Student: Which surface does this minibinder cover on its target, an AMP-binding enzyme C-terminal domain-containing protein from Bilateria?

Target: MLKVDYHDAVFVVGALDETLILRGMRYHPIDIENSVMRAHKRIAECAVFTWTNLLVVVAELDGPETEALDLVALITNTVLEEHHLIVGIVVIADPGTVPINSRGEKQRMHLRDGFLADQLDPIYVAYNM

Starting binder: SKLAILIAFLNLMLTRLRKAKDLDKALRIASTIIDTLAKQANSYSPEERRIFDEVSPEVLERIREIIRAIEERESQ

The two are predicted to dock like this:
Amino acid sequence: MLKVDYHDAVFVVGALDETLILRGMRYHPIDIENSVMRAHKRIAECAVFTWTNLLVVVAELDGPETEALDLVALITNTVLEEHHLIVGIVVIADPGTVPINSRGEKQRMHLRDGFLADQLDPIYVAYNM
Amino acid sequence: SKLAILIAFLNLMLTRLRKAKDLDKALRIASTIIDTLAKQANSYSPEERRIFDEVSPEVLERIREIIRAIEERESQ
């Protein structure tokens, strides 16, 4: 069992518009997600959230699992170049992993809860910090 | 702290490793954990490095135990 004293607060602020707060700055998840979606045609869906002050990107890979590592690098570089943000964790998952309600709205906090509870069954998880 | 965040991540990954459905997936998860530990080895202050040096072998032993259990399951 790993034991840790957590000295840093986890700042995940789900404002009404799901604004992300990283290092005291506000970001809009949709802008980051759109950049990622544009980067590769095999990314079927993308959602972002924060955990322990890290930006987490969940991307659905519609393609062979062997492409997952290339997607990690592509996603990380795209977000750094376009938003000047370091992606702390990249999660590559199967299509349908990002929950979307009947209004077409991504349920980012449900996704975060599922990730932390090990309910997503991702193809690959990368730690970039 | 940076080390506290790493340990939270390692706990998540060990949980994923314990639940891996087959050896191929388990080895990929284990490889990610091992590579992460290697990348992090020189990233900490002296106080945190002591803790890291205690944690890293424990994580590696836990990986070994889990992989061995999965190998035994799949050989049946």

Tutor: It covers a hydrophobic patch including target Trp51, Leu54, Val125 and Tyr127, along with acidic Glu65, Asp118 and Asp121, mostly using its first two helices. Every structure here, and whether each swap helps or hurts binding, comes from computation, with no measurement to confirm it.

Student: The first trial is Ala8→Lys. This first-helix alanine rests against target Trp51.

Tutor: The swap is expected to hurt, so the starting design remains the incumbent, our best so far. No reliable binding geometry emerges; a long, charged side chain probably fits poorly against that ring.

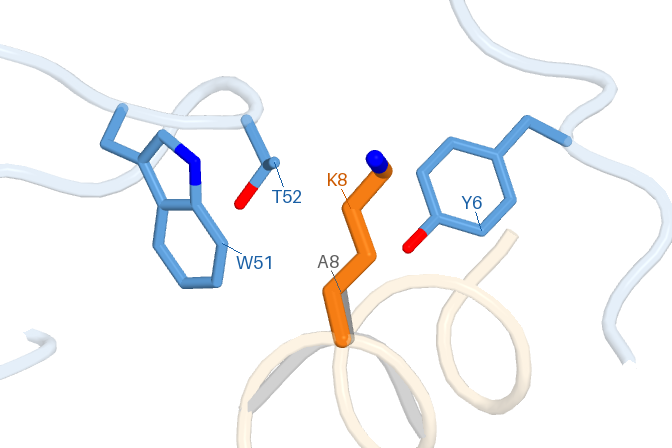
Ala8→Lys overlaid on the earlier pose near target Trp51, with the old side chain gray, the new orange and target residues blue. These views use one predicted model apiece and draw its polar contacts as dashes; the text follows the consensus of the predictions, so the two can differ.

Student: What about Ile5→Val + Thr32→Asn? Binder Ile5 contacts target Thr52 and Leu54; Thr32, on the second helix, grazes target Tyr124 and Val125.

Tutor: This is a better predicted binder and becomes the incumbent. Valine contacts target Leu54 and Tyr127, while asparagine lies against target Tyr124 and hydrogen-bonds to the Val125 backbone. Securing that strand may help, though neither swap is tested alone.

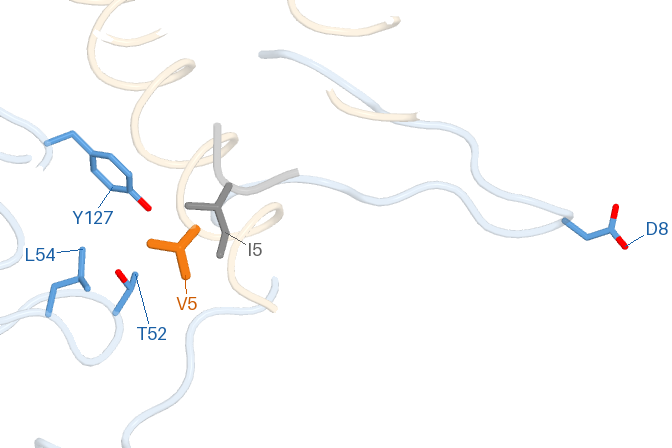
Ile5→Val near target Thr52, Leu54 and Tyr127.

Student: And Leu12→Val + Lys25→Tyr? The first-helix leucine touches target Phe115 and Leu116, and the second-helix lysine forms a salt bridge with target Asp121.

Tutor: Together they are predicted to destabilize the complex greatly, leaving the binder's placement uncertain. Valine has less reach and tyrosine lacks the positive charge; either could be responsible.

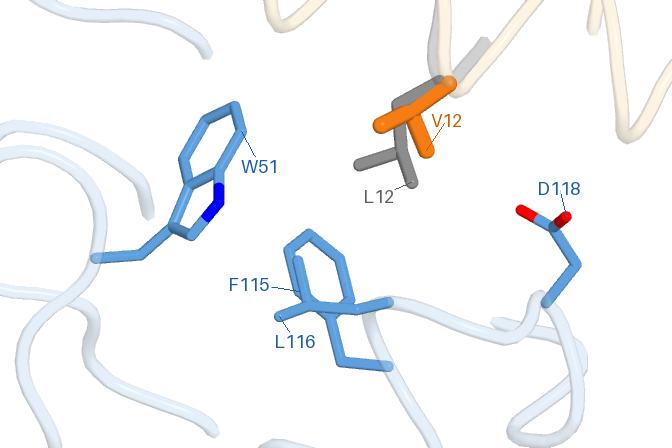
Leu12→Val overlaid on the earlier pose near target Phe115 and Leu116.

Student: Lys2→Leu + Leu6→Arg alters the start of the first helix. The lysine skims target Tyr127 and Met129, while the leucine leans on that tyrosine.

Tutor: The variant is expected to be a much weaker binder, with no dependable pose. Putting a charge where leucine covered the ring is a plausible cause, but the other swap could contribute.

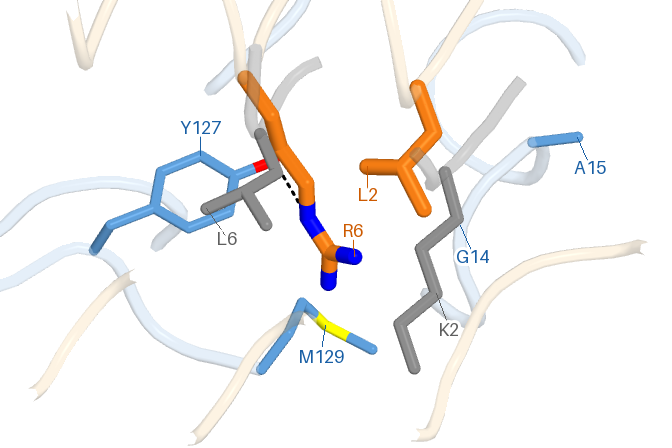
Lys2→Leu + Leu6→Arg near target Tyr127 and Met129.

Student: How does Ser43→Lys fare? This loop serine has no consistent target contact.

Tutor: It is predicted to stabilize the complex and is carried forward. Lysine hydrogen-bonds to the backbone of target Met129, probably thanks to its length. The pose shifts too: binder Lys25 gains a hydrogen bond to the target's Pro122 backbone, while binder Leu14 leaves target Leu2.

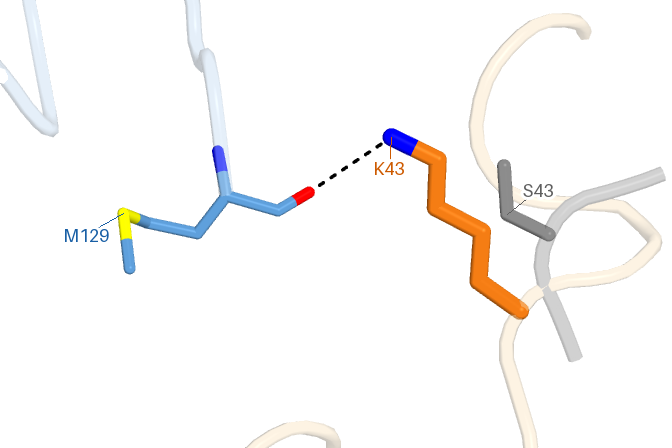
Ser43→Lys beside target Met129.

Student: In Ala4→Met + Arg62→Leu, on the first and third helices, neither original residue steadily touches the target.

Tutor: The result is a poorer predicted binder. The replacements make no steady contact either, and binder Asn32 even gains a hydrogen bond to target Tyr124. The contacts don't explain this one.

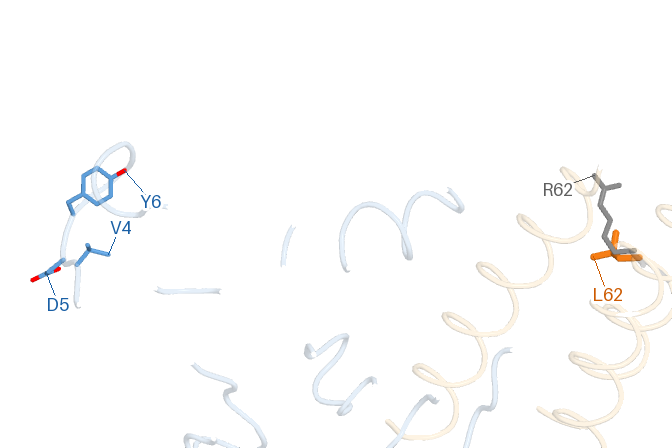
Arg62→Leu with target Val4, Asp5 and Tyr6.

Student: What of Gln40→Asn? This second-helix glutamine lies against target Tyr127 and hydrogen-bonds to the Met129 backbone.

Tutor: That is predicted to be very damaging. Asparagine keeps the tyrosine contact but loses the hydrogen bond, presumably because it is one carbon shorter. The binder shifts, separating its Val5 from target Tyr127 and breaking its Lys25 bond to target Pro122.

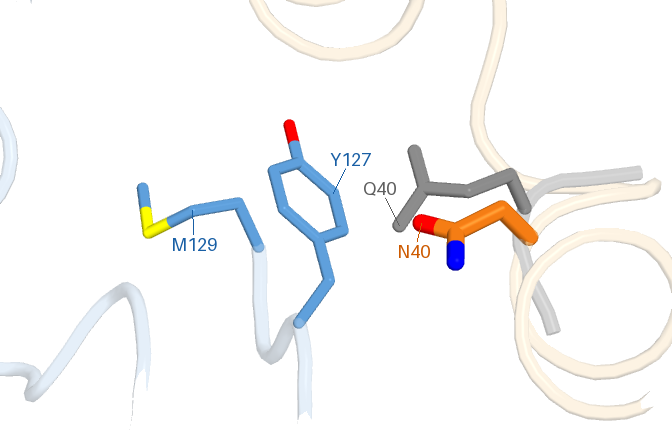
Gln40→Asn beside target Tyr127 and Met129.

Student: Next is Lys19→Asn, where the first-helix lysine only brushes target Ala117 and Asp118.

Tutor: This swap is expected to help and joins the incumbent. Asparagine hydrogen-bonds to target Asp118, and binder Asn32 gains a bond to target Tyr124. A short amide seems better placed here than a long, flexible lysine.

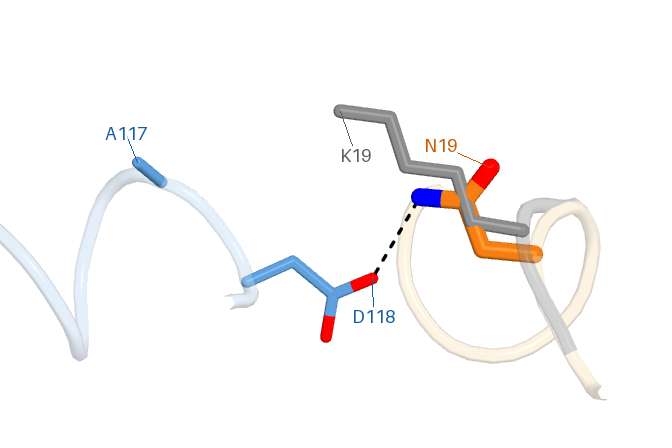
Lys19→Asn near target Ala117 and Asp118.

Student: And Leu6→Phe + Arg28→Lys? The leucine sits on target Tyr127; the second-helix arginine hardly meets target Glu65.

Tutor: The pair is predicted to be advantageous, giving a new incumbent. Phenylalanine keeps the tyrosine contact, and lysine forms a salt bridge with the glutamate. Binder Val5 and Thr36 leave target Tyr127, with the valine picking up target Thr52. Aromatic packing, charge pairing or both may explain the gain.

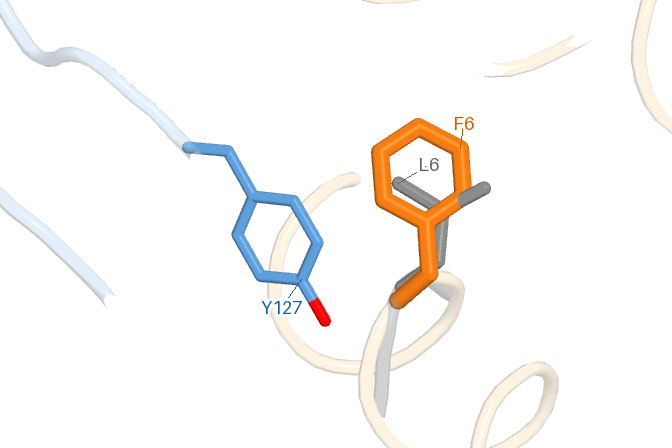
Leu6→Phe beside target Tyr127.

Student: Consider Arg16→Lys + Asn19→Asp. The first-helix arginine contacts target Asp118 and Pro122, hydrogen-bonding to the proline's backbone; the asparagine bonds to that aspartate.

Tutor: A far weaker binder is expected. Lysine bridges to target Asp118 and bonds to the Phe115 backbone, but the new aspartate puts a like charge near target Asp118. The pose shifts, and binder Leu12 loses target Trp51. Repulsion and the lost proline bond are both suspects.

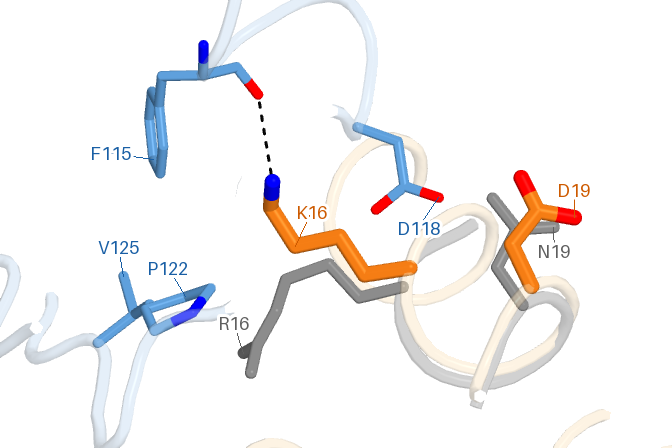
Arg16→Lys + Asn19→Asp near target Phe115, Asp118 and Pro122.

Student: What does Gln40→Asn do in the present incumbent? The glutamine still touches target Tyr127 and bonds to the Met129 backbone.

Tutor: Again it is expected to hurt. Asparagine only grazes both residues, and binder Lys43 also loses its bond to target Met129. Glutamine's reach appears useful in both settings.

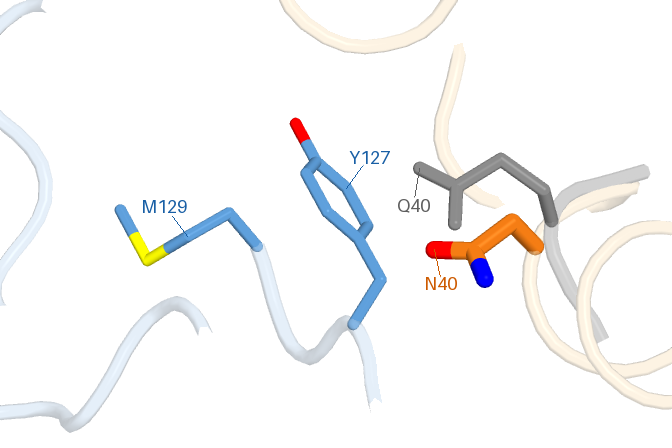
Gln40→Asn with target Tyr127 and Met129.

Student: How about Phe9→Val + Gln40→Trp? Besides that glutamine, it replaces a first-helix ring nestled among target Trp51, Ile89, Val125 and Tyr127.

Tutor: These swaps are predicted to destabilize the complex severely. In a shifted pose, valine touches target Trp51, Tyr127 and Met129 but misses Ile89 and Val125. Tryptophan meets target Met129 without the hydrogen bond. Both losses may matter.

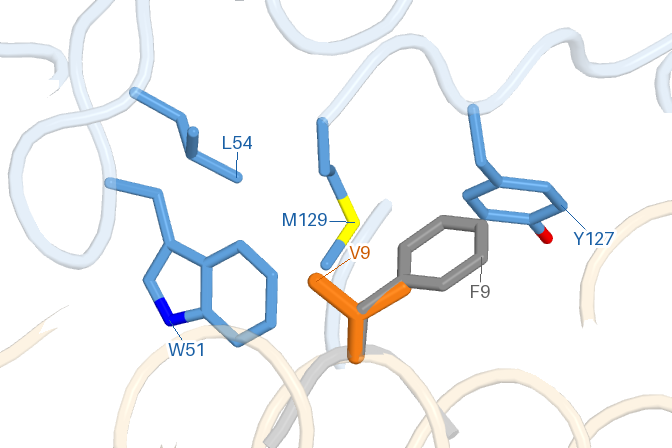
Phe9→Val near target Trp51, Tyr127 and Met129, with the old binder overlaid on the new pose.

Student: Then comes Val5→Phe + Ala8→Val. The valine contacts target Thr52 and Leu54, the alanine target Trp51.

Tutor: That makes a much poorer predicted binder. Phenylalanine achieves only glancing contacts. The new valine stays on target Trp51, but the pose shifts: binder Phe9 loses that ring, and binder Gln40 its backbone bond. Extra bulk at either position may displace the helix.

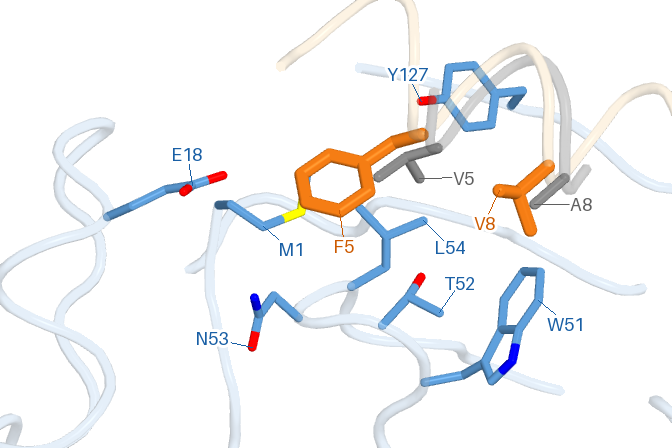
Val5→Phe + Ala8→Val near target Trp51, Thr52 and Leu54.

Student: And Phe9→Tyr + Asn19→Ser? The phenylalanine occupies the hydrophobic patch, and the asparagine bonds to target Asp118.

Tutor: The combination is predicted to be damaging. The binder adopts a different pose, with tyrosine against target Tyr127 and Met129 and serine lacking a steady partner. The patch may disfavor tyrosine's hydroxyl, or serine may be too short.

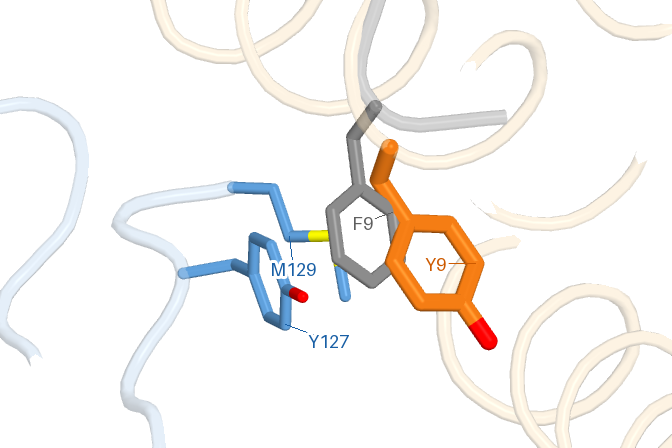
Phe9→Tyr near target Tyr127 and Met129, with the old binder overlaid on the new pose.

Student: What happens with Arg16→Leu? The arginine touches target Asp118 and bonds to the Pro122 backbone.

Tutor: It is expected to hurt considerably. Leucine retains only the aspartate contact, and its side chain cannot donate a hydrogen bond. As the binder shifts, its Asn32 and Lys43 lose bonds to target Tyr124 and Met129, suggesting that arginine steadies the wider interface.

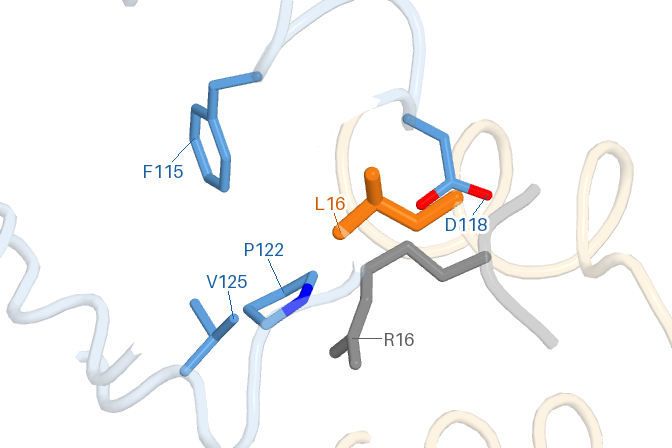
Arg16→Leu near target Asp118 and Pro122.

Student: Phe9→Met + Lys25→Pro replaces the ring in the hydrophobic patch and the lysine holding target Asp121 and Pro122.

Tutor: This variant is expected to be a much weaker binder and cannot be placed with confidence. Flexible methionine may fill the patch less well, while proline removes the charge and may distort the second helix.

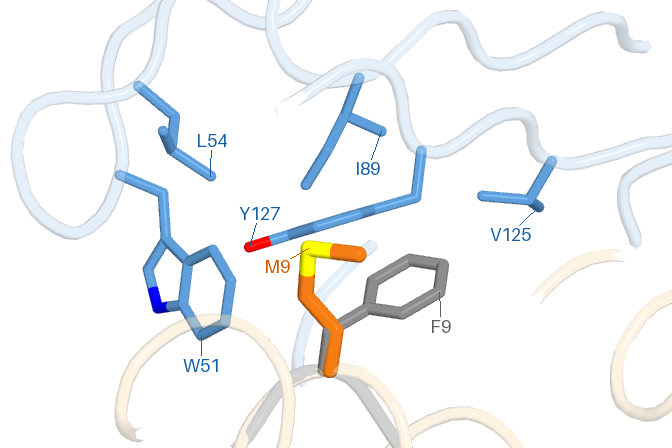
Phe9→Met overlaid on the earlier pose near target Trp51, Ile89, Val125 and Tyr127.

Student: And Phe6→Ile, where the phenylalanine rests on target Tyr127?

Tutor: It is predicted to be highly damaging. Isoleucine still touches the tyrosine, but binder Phe9 and Leu12 both lose target Trp51, despite new contacts elsewhere. Its branching near the backbone may seat the helix differently.

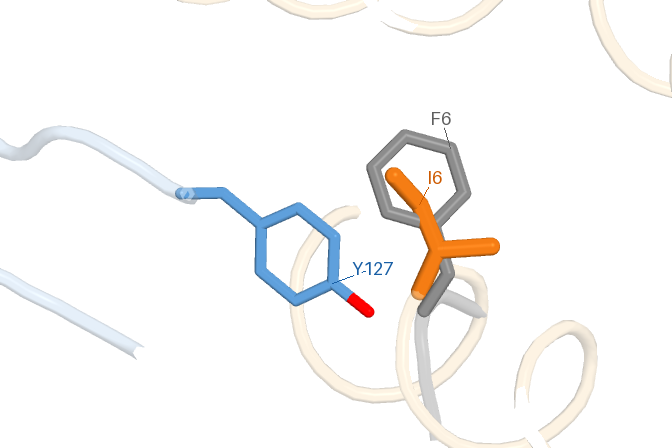
Phe6→Ile beside target Tyr127.

Student: Which design comes out best?

Tutor: The incumbent carrying Ile5→Val + Leu6→Phe + Lys19→Asn + Arg28→Lys + Thr32→Asn + Ser43→Lys, a far better predicted binder than the start, with a confidently modelled interface.

Its sequence: SKLAVFIAFLNLMLTRLRNAKDLDKALKIASNIIDTLAKQANKYSPEERRIFDEVSPEVLERIREIIRAIEERESQ

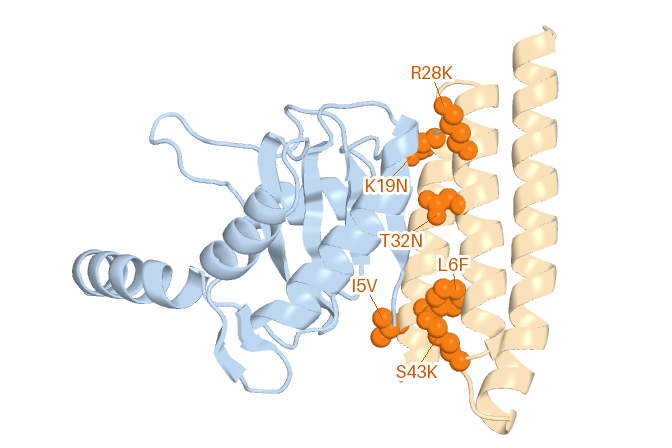
The final complex, with the target pale blue, the binder pale orange and side chains that differ from the start as orange spheres.

Student: So what does this target want from a binder?

Tutor: The predictions favor a closely fitted hydrophobic face on the binder's first helix: Phe9 in the central patch, Phe6 on target Tyr127, Leu12 on target Trp51 and Leu116, and small side chains at binder positions 5 and 8.

Around that face, they favor hydrogen-bond donors of suitable length. Binder Arg16 reaches the target backbone at Pro122, binder Asn32 at Val125, and binder Gln40 and Lys43 at Met129. Binder Asn19, Lys25 and Lys28 meet target Asp118, Asp121 and Glu65, respectively. Single swaps support the choices at binder positions 6, 16, 19, 40 and 43; the others rest on paired swaps and are less certain.

In the binder, the predictions argue against lysine at 8, isoleucine at 6, leucine at 16 and a shorter amide at 40. More tentatively, they discourage replacing Phe9, adding bulk at 5, or placing a negative charge beside target Asp118.